Designing a small binder for a pantoate kinase

How do you grip a surface where greasy side chains sit among charged ones? That is the problem at this site on pantoate kinase from an unclassified Cenarchaeum. The target's Y64, L68, L129 and F183 offer nonpolar surface, while its K19, D71, R126 and H130 need water or a polar partner.

The target sequence: MEGKAFCPAHITGFFRADKAGTPEETGSVGAGFSIKMGVETTIRYTGGSTISVTGDMWNGMTEYAANLFYDMMGERHGVEINHKTGVPIGYGLGSSGAVALSTLYALNGTFDAGIDSQRLGQMAHRTELHFNSGLGDVLAAYHGGFEVRIKGGAPGYGRIKNLDVGDPSILIVCLAPSSTNTFLQKYIQSDDSMIDVMLDCGNLRLFQEMSMNFAKKNNVITAEMNNVIRRITDAGAPCGVAMVGETVFCMVPPEEAHVIVDALHPYDLYHTSIDTEGARIIQ

The starting binder, a 63-residue miniprotein: MKVKIEVEIVNDEEMLYYTVDDKRYDFSLKESLEGLSFSQLVKLDDKAFEALAKNGGTVTFEL

Predicted starting complex, target first:
Amino acid sequence: MEGKAFCPAHITGFFRADKAGTPEETGSVGAGFSIKMGVETTIRYTGGSTISVTGDMWNGMTEYAANLFYDMMGERHGVEINHKTGVPIGYGLGSSGAVALSTLYALNGTFDAGIDSQRLGQMAHRTELHFNSGLGDVLAAYHGGFEVRIKGGAPGYGRIKNLDVGDPSILIVCLAPSSTNTFLQKYIQSDDSMIDVMLDCGNLRLFQEMSMNFAKKNNVITAEMNNVIRRITDAGAPCGVAMVGETVFCMVPPEEAHVIVDALHPYDLYHTSIDTEGARIIQ
Amino acid sequence: MKVKIEVEIVNDEEMLYYTVDDKRYDFSLKESLEGLSFSQLVKLDDKAFEALAKNGGTVTFEL
Repeated sequence: MEGKAFCPAHITGFFRADKAGTPEETGSVGAGFSIKMGVETTIRYTGGSTISVTGDMWNGMTEYAANLFYDMMGERHGVEINHKTGVPIGYGLGSSGAVALSTLYALNGTFDAGIDSQRLGQMAHRTELHFNSGLGDVLAAYHGGFEVRIKGGAPGYGRIKNLDVGDPSILIVCLAPSSTNTFLQKYIQSDDSMIDVMLDCGNLRLFQEMSMNFAKKNNVITAEMNNVIRRITDAGAPCGVAMVGETVFCMVPPEEAHVIVDALHPYDLYHTSIDTEGARIIQ
Repeated sequence: MKVKIEVEIVNDEEMLYYTVDDKRYDFSLKESLEGLSFSQLVKLDDKAFEALAKNGGTVTFEL
């Protein structure tokens, strides 16, 4: 028995923590997007009861997600779990949420357990909260696309609206990693007008400008990030900052992407697009 | 085992502290508490979020 799943990486441009008395109701409101790069998880049944994890590793996260799954199923099985990560870890790309979601989807497929996707998403969300690795990435990557998160929480508790922003080229420059383990309480935002603006008249230019203003207000722009930002804006495009990491993103029409790529030389970058499917079993 | 979870504001951050047998630990304690069953870890999370929602609340419970 073998199963495989994919979960897109996710970038939040701006957000506010939305705390509640349960893990499932705790999350964030904000806006962001899922990309076609992410985490691929392969699971192979080995017999026994041992969980063995290979590939890119997250501090016990995979085992925790698997234990939630086995508690739901009522049985334990030995497995080998392999992660292949197409994005760097710790740069604000939602890779921890993608590990959790892809693990749970792959377990469900491997054992043909028939657990509905909302329940898998709730287990992934609890896993993220246990490790203090994110608030909104699981809800967002569960749905895919460009989203506005209207109510925080796990799938089934939180709410999103997908906006049609077309199919831009997305350029991402990852400069340095950052820790998110205390971010929940540190970056307090009290202005929900950003959500209303995105719902009423949001577009990619406005989203990126709002993201940049949010990053400035929260003092997360380093000197090297500012160099990248200036190169993009001098080339005539807006950009935003991924929450949380030293990561700058630019979303432009595909025919304009080459101008921005040239302006960013010699920085390494990722060139991708929006993933509209979200977390899924790979067929 | 009897556990008390307290929330304190330190440098504009909410910090969780666990008291077990008169010894206080920070919120990373869950990873360092040896011998907990998985169900005990899940219960700790439930109580931590309960405490956080009480705006700096305190929760005492049997683990």

At the start, the binder's helix does most of the touching. Its F38 lies against target Y64, N67, L68 and D71, and its F49 against target T22, P23, T26 and L129. Binder D45 hydrogen-bonds to target Y64 and H130, while binder D46 and E14 form salt bridges with target R126 and K19, respectively.

All structures and outcomes here come from computation, not experiment. Every mutation is in the binder, and each design is built on the running best and compared with it.

Q: Is K30→R + Q40→K + D45→E + D46→K worse at binding than the starting design?

A: Yes, it is predicted to be far worse. No reliable bound structure emerges. Binder D46 had paired with target R126, so a lysine there would swap attraction for repulsion, and lengthening D45 may upset its hydrogen bonds. Both are plausible causes, but neither is isolated.

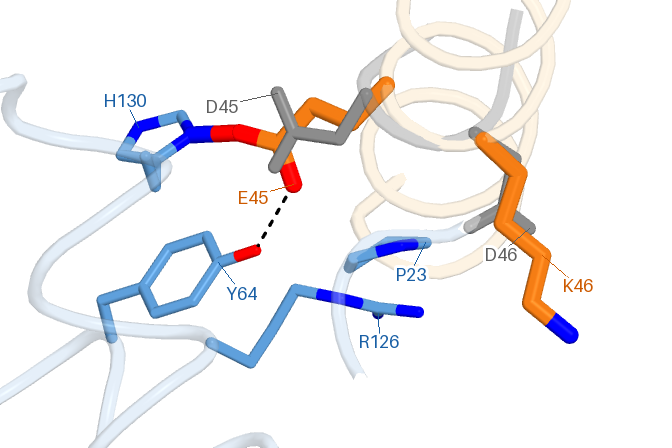
D45→E and D46→K near target P23, Y64, R126 and H130, with old side chains gray, new ones orange and target residues blue. Here and below, any dashes link polar atoms that lie close in one sampled model; the text goes by what most predictions agree on, which may be fewer bonds.

Q: What verdict would you give F38→L?

A: Favourable; predicted binding goes up, and this becomes the running best. Leucine touches the same target residues as phenylalanine: Y64, N67, L68 and D71. Elsewhere, binder F49 gains contact with target F183, and binder D45 loses its hydrogen bond to target Y64. The smaller side chain may let the helix settle more comfortably.

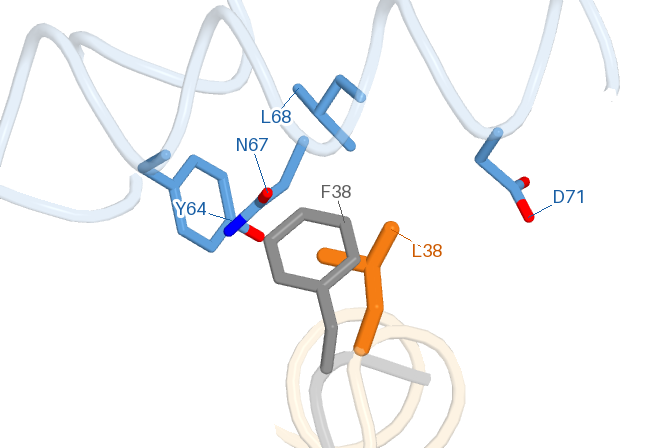
F38→L beside target Y64, N67, L68 and D71.

Q: How would you describe the impact of E13→Y + L16→F + V42→D + D46→I?

A: Strongly negative, by prediction, with no dependable binding mode. Binder E13 had touched target K186, and V42 and D46 had both met target R126. Isoleucine cannot keep the D46 salt bridge, and the new aspartate at 42 apparently does not rescue the design.

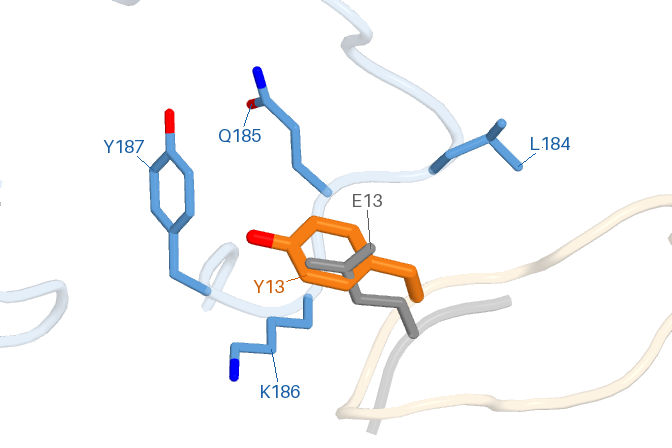
E13→Y, overlaid on the earlier pose, near target L184, Q185, K186 and Y187.

Q: Is S28→A + L38→F + L41→K + F61→L worse than the running best?

A: Yes, the modelled binding is weaker. Phenylalanine returns to 38, where it already fared less well, and lysine at helix position 41 keeps target H130 but loses Y64. Binder A28 newly touches target T182 and F183, and binder E31 hydrogen-bonds to target H130, yet the design still loses ground.

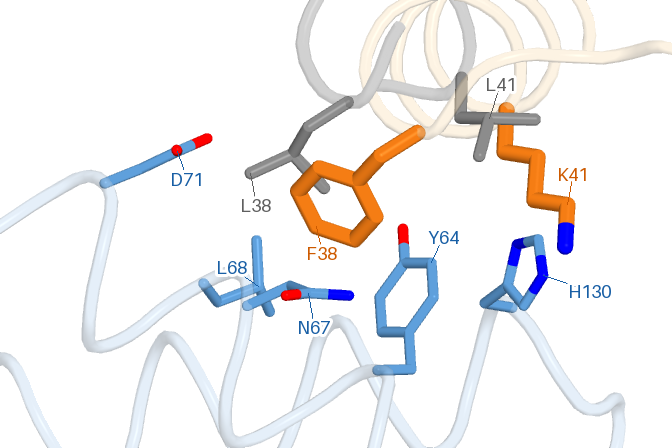
L38→F and L41→K with target Y64, N67, L68, D71 and H130.

Q: What is the verdict on E31→G + L38→F + L41→Q + V42→K?

A: Unfavourable; predicted binding goes down. Binder Q41 hydrogen-bonds to target H130, and binder K42 forms a salt bridge with target D71. But position 41 again loses target Y64, and phenylalanine is back at 38. New polar bonds may not repay the cost of stripping water from these groups.

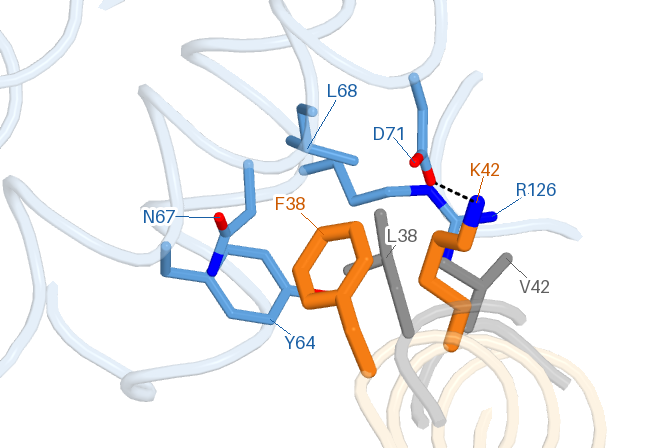
L38→F and V42→K with target Y64, N67, L68, D71 and R126.

Q: What impact does E14→G + V42→L + V59→A + F61→L have?

A: Negative, most likely. Binder L42 reaches target L68 as well as R126, with a backbone hydrogen bond to the latter. However, glycine at strand position 14 gives up the salt bridge to target K19. Positions 59 and 61 sit away from the interface, where shrinking them could loosen the binder's fold.

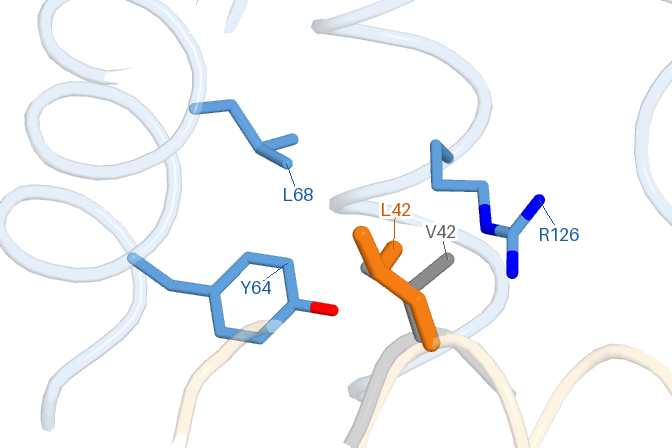
V42→L beside target Y64, L68 and R126.

Q: Is the F27→Y variant a worse binder than the running best?

A: No, it is predicted to be about equivalent, and it is not kept. Neither ring at this loop position makes lasting contact with the target, so the added hydroxyl seems to have little to do.

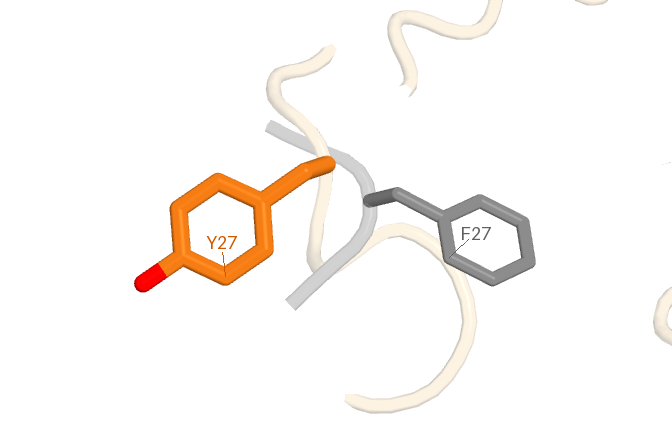
F27→Y, with no target residue close enough to draw.

Q: What verdict would you give D45→L?

A: Very unfavourable; predicted binding drops sharply, and no trustworthy complex forms in the model. Binder D45 had rested against target H130 and hydrogen-bonded to it. Leucine is broadly similar in shape but cannot make that bond, which suggests this helix position needs its polar group.

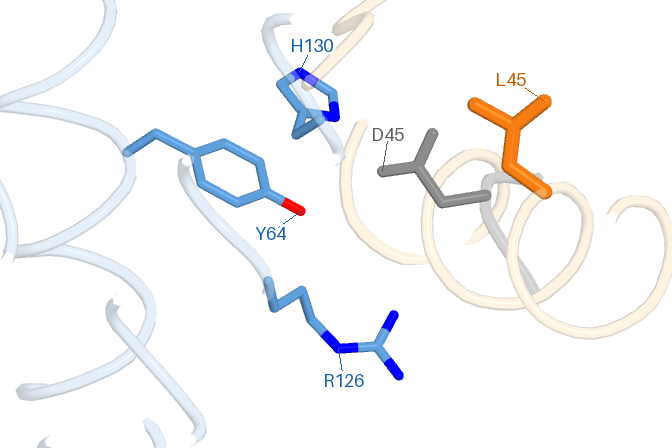
D45→L, overlaid on the earlier pose, near target Y64, R126 and H130.

Q: How would you describe the impact of L52→A?

A: Negligible, most likely, so leucine stays. Alanine at this helix position still touches target F183, and binder M15 picks up target T182. The bulk of leucine appears dispensable here.

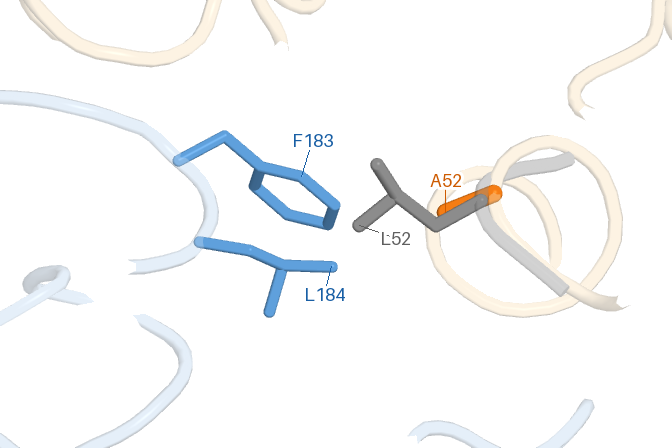
L52→A beside target F183 and L184.

Q: Is E13→N + L16→G + L38→I + A53→P worse than the running best?

A: Yes, it is expected to bind less well. Binder N13 hydrogen-bonds to the backbone of target Q185 and K186, and I38 keeps leucine's neighbours. But P53 loses alanine's contact with target A20, and binder F49 loses target F183. Proline in a helix and glycine in a strand may also destabilize the binder.

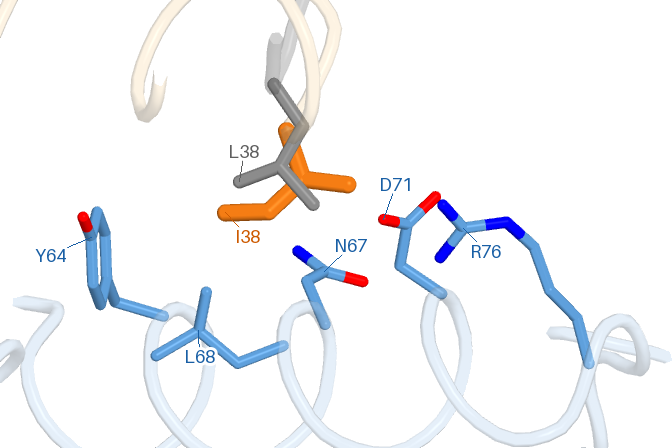
L38→I with target Y64, N67, L68, D71 and R76.

Q: What is the verdict on D12→N + D46→E + E50→D + L52→E?

A: Very unfavourable; computed binding falls steeply, leaving no credible docked structure. Binder positions 12 and 50 had only grazed the target. Glutamate at 46 keeps the charge but may misalign the salt bridge to target R126, while glutamate at 52 would put a charge beside nonpolar target F183. Their effects cannot be separated.

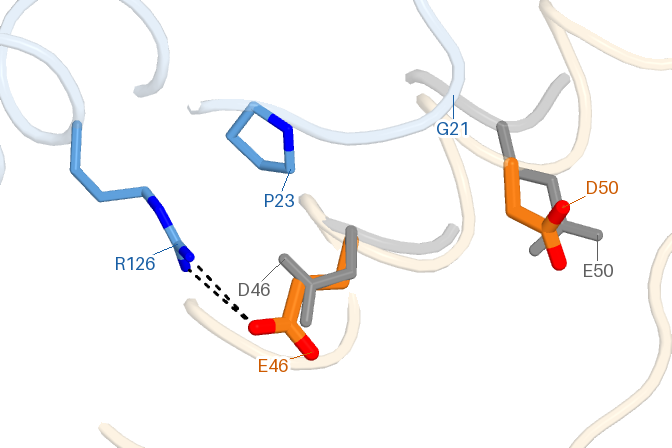
D46→E and E50→D near target G21, P23 and R126.

Q: What impact does E13→P + L16→D + V42→S + E50→H have?

A: Strongly negative, most likely, as the model finds no convincing placement. Serine offers less nonpolar surface than binder V42 did against target R126. Proline and aspartate are also poor strand formers, so the changes at 13 and 16 may damage the fold.

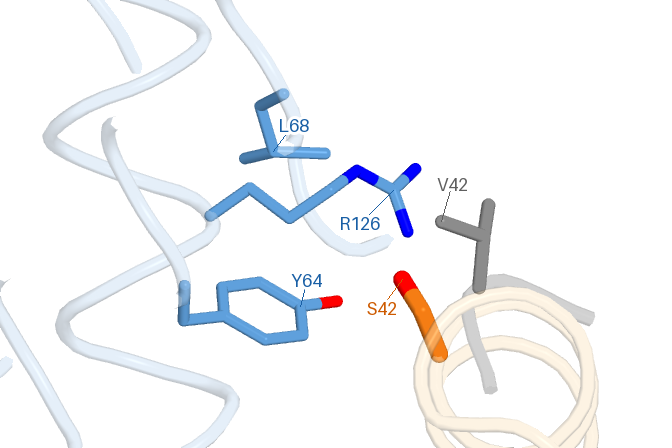
V42→S, overlaid on the earlier pose, near target Y64, L68 and R126.

Q: Is the L38→N variant worse at binding the target?

A: Yes, far worse in the prediction. Asparagine holds on to target N67 but loses Y64, L68 and D71, and a restored hydrogen bond from binder D45 to target Y64 does not compensate. Since asparagine is close to leucine in size, this patch probably wants a nonpolar partner.

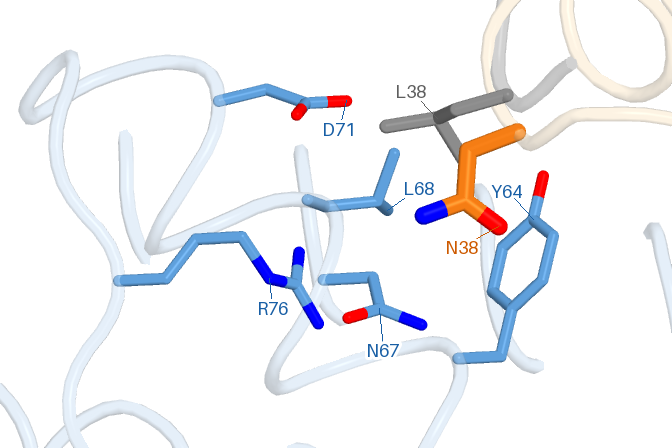
L38→N with target Y64, N67, L68, D71 and R76.

Q: What verdict would you give E13→R + L38→M + D45→R + F49→D?

A: Very unfavourable; predicted binding collapses, with no reliable pose. Binder F49 had spanned target T22, P23, T26, L129 and F183, which a small, charged aspartate could hardly cover. Arginine at 45 also replaces the partner of target H130 and brings positive charge near target R126. Either change could be costly.

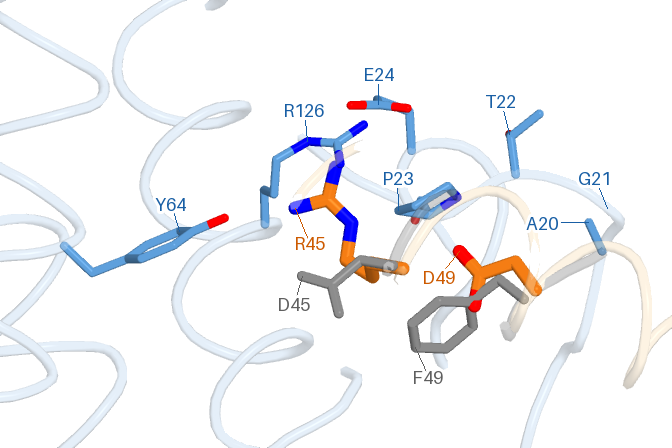
F49→D and D45→R, overlaid on the earlier pose, near target residues including T22, P23, Y64 and R126.

Q: How would you describe the impact of I5→F + F27→Y + V42→L + L44→F?

A: Positive, most likely, and it becomes the running best. Binder L42 again adds contact with target L68 and a backbone hydrogen bond to target R126, this time with E14 intact. Binder Y27 now touches target F183, and neighbouring S28 and K30 gain hydrogen bonds to target N132. F5 and F44 stay off the interface but might reposition that loop from within. F27→Y alone was neutral and V42→L was never tried alone, so the credit belongs to the combination.

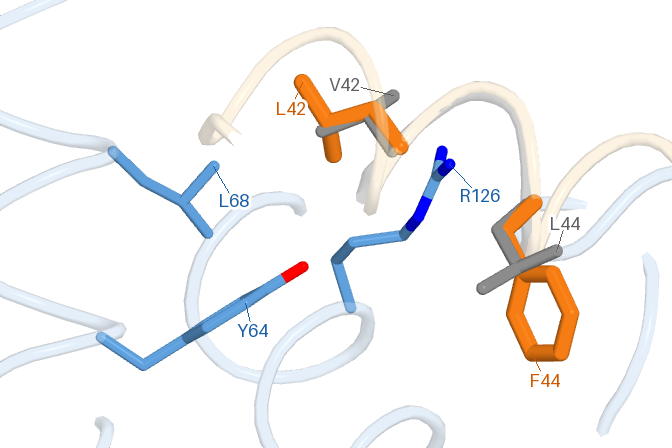
V42→L and L44→F with target Y64, L68 and R126.

That design is the overall best, carrying I5→F + F27→Y + F38→L + V42→L + L44→F. It is predicted to bind far better than the start, with a confidently modelled interface.

The final sequence: MKVKFEVEIVNDEEMLYYTVDDKRYDYSLKESLEGLSLSQLLKFDDKAFEALAKNGGTVTFEL

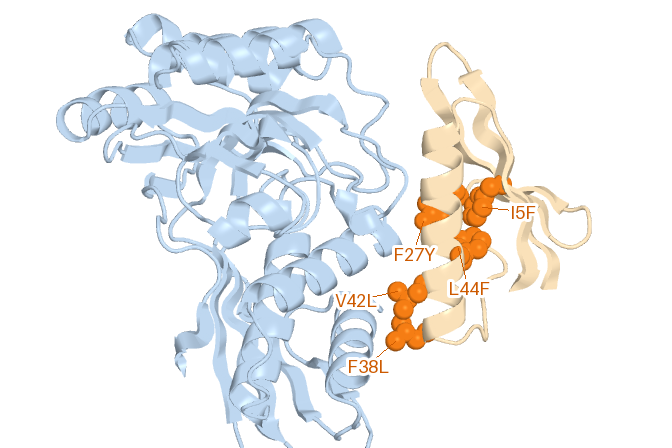
The final complex, with the target pale blue, the binder pale orange and the changed side chains as orange spheres.

So what does this target want? The predictions favor a helix with nonpolar anchors beside well-placed acids. At binder position 38, leucine suits the target's Y64 and L68 patch better than phenylalanine and far better than asparagine. Position 45 favors aspartate over leucine for bonding to target H130.

With less direct evidence, the predictions also favor leucine at binder positions 41 and 42, phenylalanine at 49 against target P23 and L129, D46 paired with target R126, and E14 paired with target K19. The best design adds a loop that reaches target F183 and N132, and position 52 tolerates alanine. Avoid polar replacements for the nonpolar anchors, positive charge at 45 or 46, and proline or glycine within the binder's helix and strands, though most of these warnings come from grouped mutations.